# Mutating a minibinder against an ABM domain-containing protein

The target is a bacterial ABM domain-containing protein.

Target sequence: MIARTWHGWAANESAASAYVCHFLNQVMPALRSTEGFVGAQVLRANTDGEVEFRVVTYWESMDAVRRFAGPDPEAAVIADDARRALARYDTRVRHHEVLAIPGEGAIERPRPA

Starting binder sequence: SADELAEAVKNASPEEQGEILAELFNEDPELLMRVLERSGGFDELVKRMFDYMIRNHVKYSPENFYKFVDLLAEHDKSSDFGFSNQ

Co-folded model of the target and the binder:
Amino acid sequence: MIARTWHGWAANESAASAYVCHFLNQVMPALRSTEGFVGAQVLRANTDGEVEFRVVTYWESMDAVRRFAGPDPEAAVIADDARRALARYDTRVRHHEVLAIPGEGAIERPRPA
Amino acid sequence: SADELAEAVKNASPEEQGEILAELFNEDPELLMRVLERSGGFDELVKRMFDYMIRNHVKYSPENFYKFVDLLAEHDKSSDFGFSNQ
């Protein structure tokens, strides 16, 4: 399983809200329709008055990533809506092999009381 | 008018605020911006609008989205000199 990591920065809370709306209403459906897409996380932190986003998408293979991103998988896929909502963003992305997921033998799963 | 809509927004529940603002987003983003600036709690109301649009799968044109985010950038510049030295 492959993790594909991208970063973007919104100048303020309202631009951040616009980006999240764009991601959930437009990007996520496109991801879900791509063969080999596994899942996604949209993470945020406040940094120097900006809202930093880290978007991690999970894929079965690099072939699945290429079906989404094209023949240069390290090039970021950024729609015009995202470019407009964000103050800055990565034009390159990184891919990592997923070696472990929490709760698989390393950490006991929470149990109902 | 913007004043009448701003008063309606102030008196509405959070869900009703999201609905009213989402309708304005699709009708007239410039009027929406004026309403937001007069209602108080600007960032909270923008978040409620987009949360409503997400939750209810509200369709919107790219043109309205572009116009609104451009208006957001103008609003931010007028309210935040020296925001970043980057």

All structures and binding effects described here are computed predictions, and none is an experimental measurement.

## Contacts along binder helices 4 and 5

Q: In the starting binder, our first baseline, Tyr66 of helix 5 lies against target Asp80, Asp81 and Arg84 and hydrogen-bonds to Asp81. Is Y66E expected to increase affinity?

A: Yes, an increase is expected, and this mutant becomes the baseline. Glu66 rests against target Arg84 and forms a salt bridge with it, while binder Tyr60 gains contact with target Asn25. These gains apparently outweigh the repulsion from target Asp80 and Asp81 nearby.

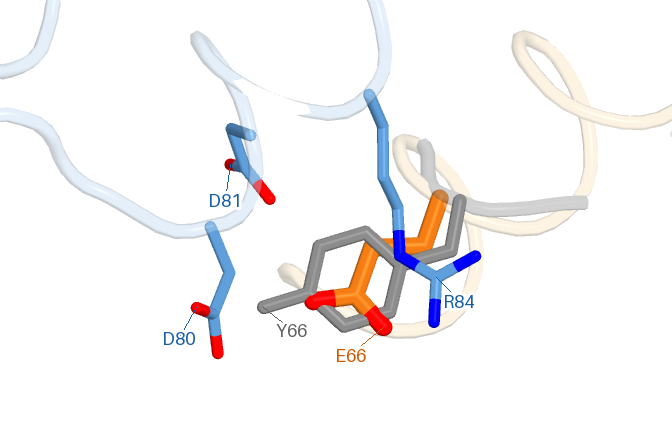
Y66E is shown with the old side chain in gray, the new one in orange, and target Asp80, Asp81 and Arg84 in blue. In every panel, a dashed line is a polar contact in that particular model; a bond that most other predictions lack is treated as absent in the text.

Q: Binder Val46, in helix 4, sits against target Ser14. Claim: the V46L mutant is predicted to bind better than the baseline. Agree or disagree?

A: Disagree; it is predicted to bind far worse. No reliable bound arrangement emerges. Leucine is also hydrophobic but reaches farther than valine, so this spot may lack room for it.

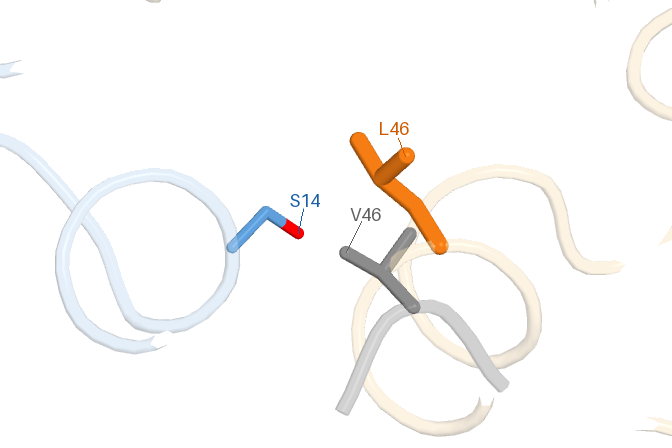
V46L is shown with target Ser14.

Q: Binder Phe42, also in helix 4, only grazes target Ser14. Suppose F42Y is introduced. What happens to binding?

A: It is predicted to weaken. Tyr42 makes the same marginal contact, so the interface does not explain the cost of the added hydroxyl.

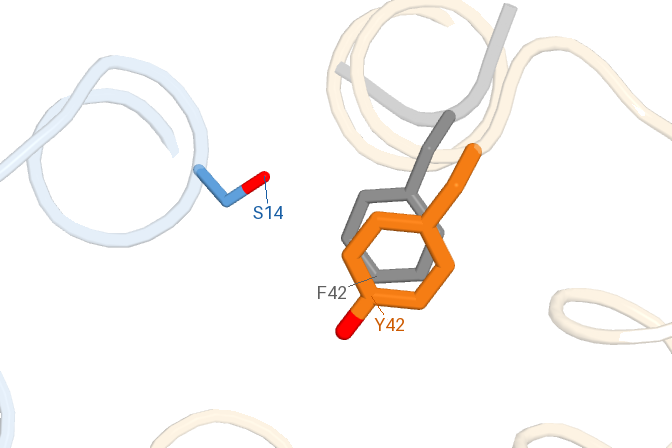
F42Y is shown with target Ser14.

Q: Binder Leu72, in helix 5, rests on target Ser14. Should the L72P mutant be considered a downgrade from the baseline?

A: Yes, a predicted downgrade. Pro72 has no consistent target contact, and the binder shifts. Binder Asp43 leaves target Glu13 and Ser14, while binder Lys47 meets Glu13. New hydrogen bonds join binder Asp51 to target Ser17 and binder Tyr60 to the backbone of target Cys21. Proline lacks the backbone hydrogen that helices use for bonding, so it may distort helix 5.

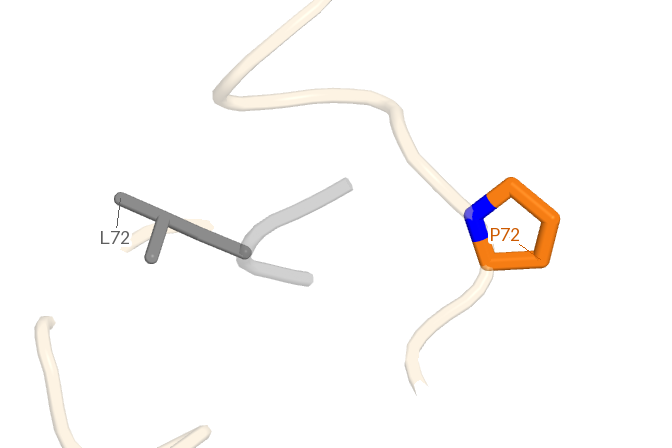
L72P is shown with the old binder laid onto the new pose and no target residue near enough to draw.

## The hydrophobic patch and its borders

Q: Binder Phe50, in helix 4, covers target Ser17, Ala18 and Cys21. If you try F50N, what outcome do you anticipate?

A: A large decline in predicted binding. The mutant cannot be placed on the target with confidence. These small target side chains probably offer a surface that suits a broad nonpolar ring, which the short, polar asparagine cannot replace.

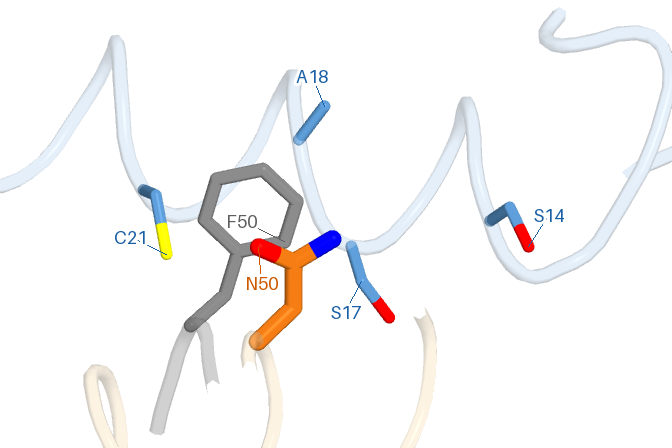
F50N is shown with target Ser14, Ser17, Ala18 and Cys21.

Q: Binder Lys47, in helix 4, just brushes target Ser17. Is K47Q expected to increase affinity?

A: No; a decrease is expected. Gln47 brushes the same serine, so the contacts leave this result unexplained. The lost positive charge might matter at longer range or within the binder.

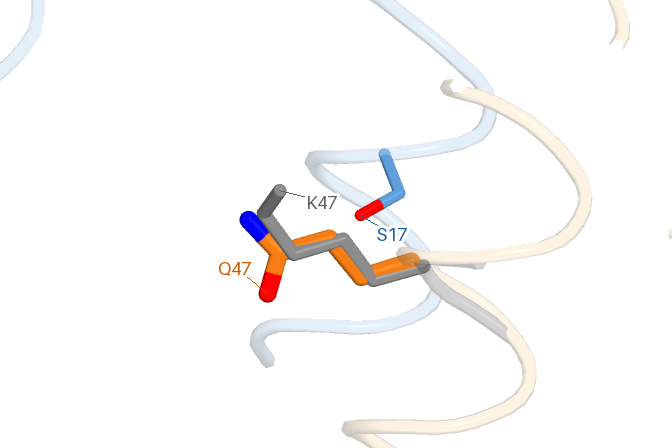
K47Q is shown with target Ser17.

Q: Binder Phe65, in helix 5, nestles against target Ala18, His22 and Asp81. Claim: F65K makes a better predicted binder than the baseline. Agree or disagree?

A: Disagree; modelled binding is much worse, with no dependable structure for the complex. Lysine could in principle pair with target Asp81, but a flexible, charged chain is probably a poor substitute for the ring's flat packing surface.

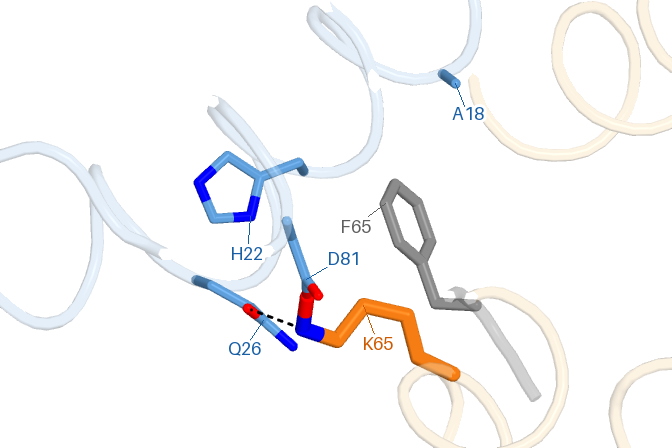
F65K is shown with target Ala18, His22, Gln26 and Asp81.

Q: Binder Val58, in the loop between helices 4 and 5, scarcely reaches target Asn25. Suppose V58P is introduced. What happens to binding?

A: It is predicted to weaken sharply. Pro58 makes no lasting target contact, and binder Asp43 loses its packing against target Glu13. These changes seem small for so large an effect. Proline may restrict the loop in a way that disturbs the neighboring helices.

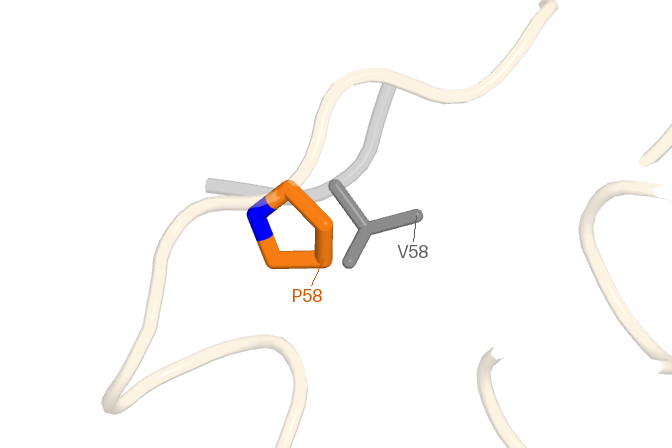
V58P is shown with no target residue near enough to draw.

## The later turns of helix 5

Q: The baseline still has Leu72 against target Ser14. Should the L72D mutant be considered a downgrade?

A: No, it is essentially a lateral move in the predictions. Asp72 has no steady partner on the target, and binder Asp43 loses its contacts with target Glu13 and Ser14. However, binder Lys47 now packs against both, binder Asp51 hydrogen-bonds to target Ser17, and binder Glu66 is no longer close to the like charge of target Asp80. The gains and losses plausibly cancel, and the baseline keeps leucine.

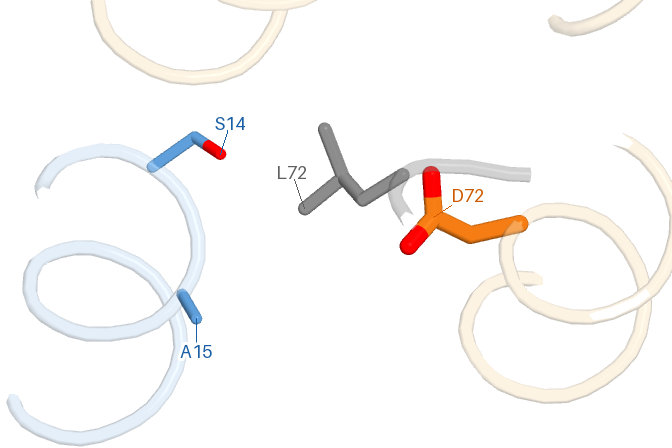
L72D is shown with target Ser14 and Ala15.

Q: If you instead try L72F at this contact with target Ser14, what outcome do you anticipate?

A: A steep decline in computed binding. The binder's position becomes uncertain. Hydrophobicity alone seems insufficient here, and the rigid ring may be too bulky for the space.

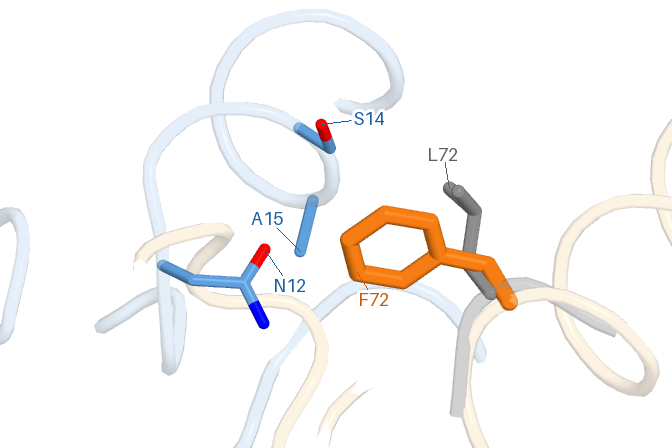
L72F is shown laid onto the earlier design's pose, with target Asn12, Ser14 and Ala15.

Q: Binder Asp70, in helix 5, forms a salt bridge with target Arg84. Is D70N expected to increase affinity?

A: No; a decrease is expected. Asn70 keeps only a glancing contact with the arginine. Asparagine is close to aspartate in shape, which suggests that the negative charge matters. Binder Glu66 is also no longer near target Asp80, but any relief from repulsion appears insufficient.

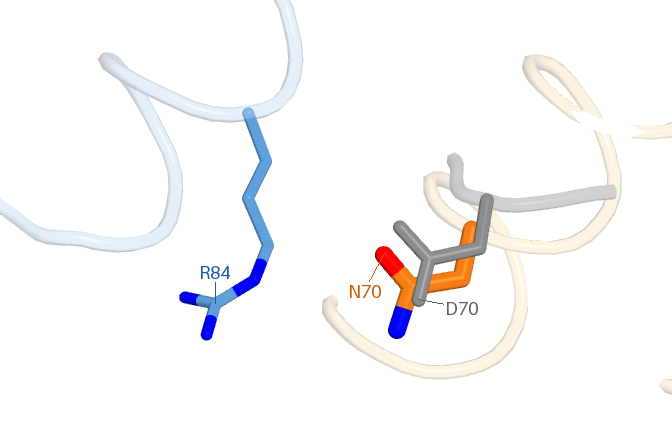
D70N is shown with target Arg84.

Q: Return to binder Leu72 and its contact with target Ser14. Claim: the L72Q mutant is predicted to bind better than the baseline. Agree or disagree?

A: Disagree; it is predicted to bind far worse, and no trustworthy bound structure results. Polarity alone cannot be the reason, since aspartate is tolerated. Perhaps the longer glutamine allows neither leucine's packing nor the rearrangement seen with aspartate.

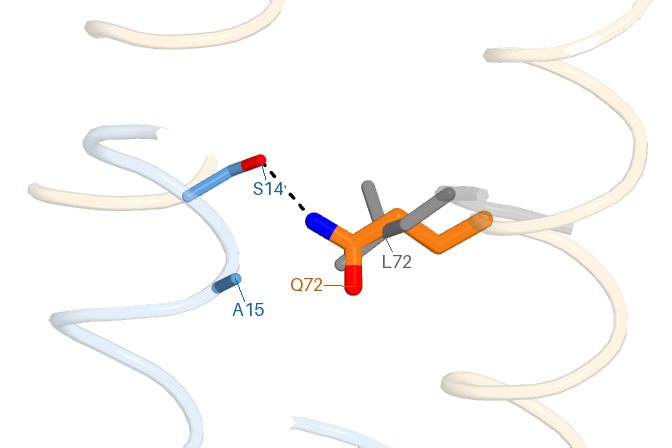
L72Q is shown with target Ser14 and Ala15.

## The connecting loop and the face of helix 5

Q: Binder Tyr60, in the loop, lies against target Cys21 and Asn25. Suppose Y60H is introduced. What happens to binding?

A: It is expected to weaken. His60 forms a hydrogen bond to target Gln26 but gives up the tyrosine's packing. The larger ring's coverage seems worth more than a polar bond that must compete with water.

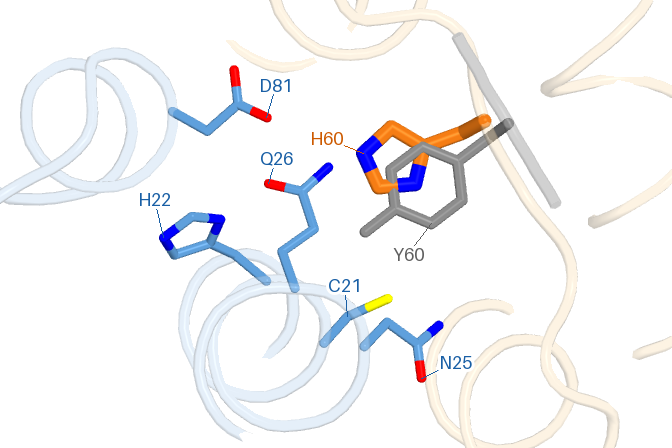
Y60H is shown with target Cys21, His22, Asn25, Gln26 and Asp81.

Q: Binder Phe65 contacts target Ala18, His22 and Asp81. Should the F65S mutant be considered a downgrade from the baseline?

A: Yes, a severe predicted downgrade. No convincing placement is found. Small, neutral serine and long, charged lysine both fare badly here, pointing to loss of the aromatic ring as the likely shared cause.

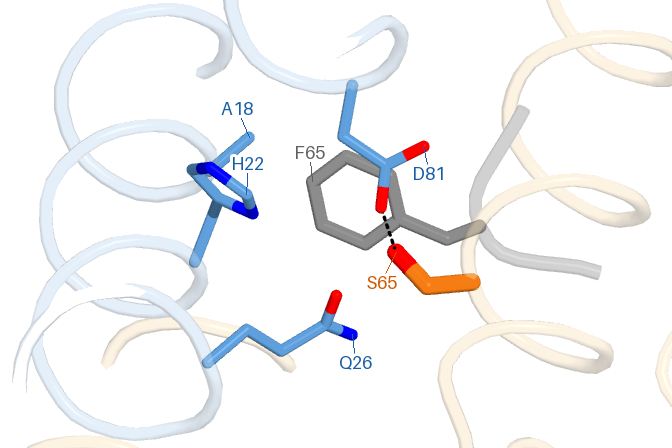
F65S is shown with target Ala18, His22, Gln26 and Asp81.

Q: Binder Pro62, early in helix 5, makes only faint contact with target Asp81. If you try P62S, what outcome do you anticipate?

A: A large improvement in predicted binding, so P62S joins Y66E in the baseline. Ser62 hydrogen-bonds to target Asp81. Its hydroxyl gives the carboxylate a donor that proline cannot supply, which probably accounts for the gain.

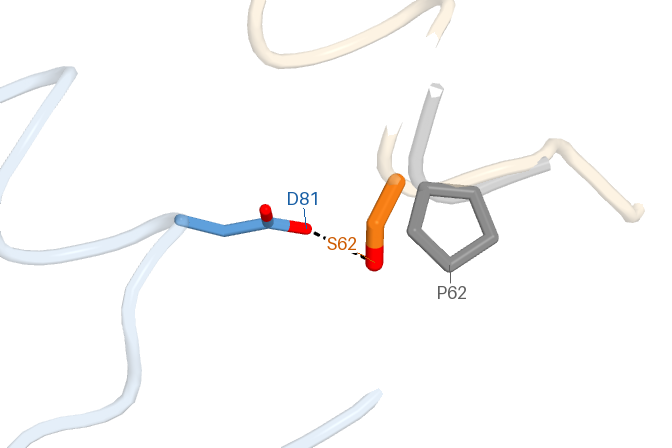
P62S is shown with target Asp81.

Q: In this new baseline, binder Leu72 still leans on target Ser14. Is L72I expected to increase affinity?

A: Yes, an increase is expected, and the mutation is kept. Ile72 preserves the contact with target Ser14, and binder Asp76 gains packing against target Asn12. Isoleucine matches leucine in size but branches closer to the backbone, which may let this end of the helix fit more snugly.

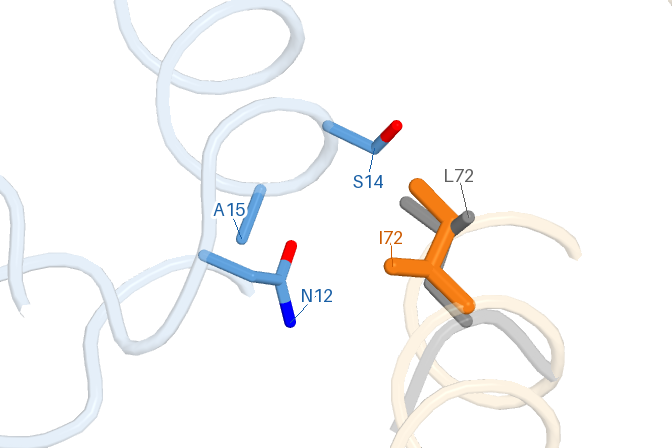
L72I is shown with target Asn12, Ser14 and Ala15.

## The whole interface

The best design overall is P62S+Y66E+L72I. It is predicted to bind far better than the starting binder, and its interface is modelled with confidence.

Final binder sequence: SADELAEAVKNASPEEQGEILAELFNEDPELLMRVLERSGGFDELVKRMFDYMIRNHVKYSSENFEKFVDLIAEHDKSSDFGFSNQ

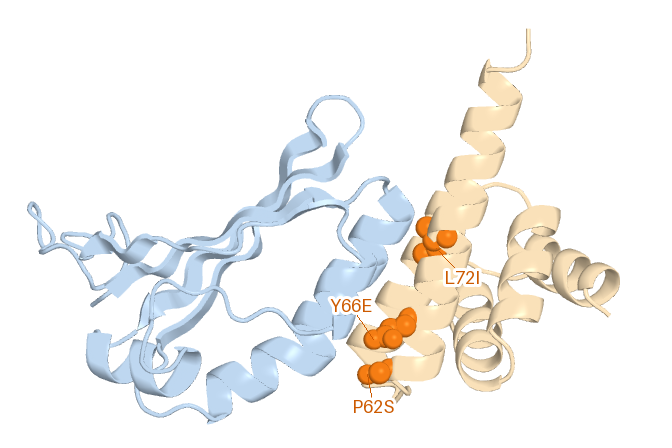
The final complex is shown with the target in pale blue, the binder in pale orange, and the side chains of P62S+Y66E+L72I as orange spheres.

The predictions favor broad nonpolar contact with the target helix that runs from Glu13 to Gln26. Binder Phe50 covers target Ser17, Ala18 and Cys21, binder Phe65 meets target Ala18 and His22, and binder Tyr60 lies on target Cys21 and Asn25. Around target Ser14, compact branched side chains are favored, namely binder Val46 and Ile72. Binder Asp43, Ile54, Val69 and Asp76 also make contact, although their preferences are untested.

On the target's charged helix, the predictions favor complementary polar groups. Binder Ser62 donates a hydrogen bond to target Asp81, while binder Glu66 and Asp70 offer negative charges to target Arg84.

In the binder, the predictions argue against polar replacements for Phe50 or Phe65, histidine at 60, extra bulk at 46, phenylalanine or glutamine at 72, loss of the charge at 70, and proline at 58 or 72. They also favor keeping binder Phe42 and Lys47, even though these residues hardly touch the target.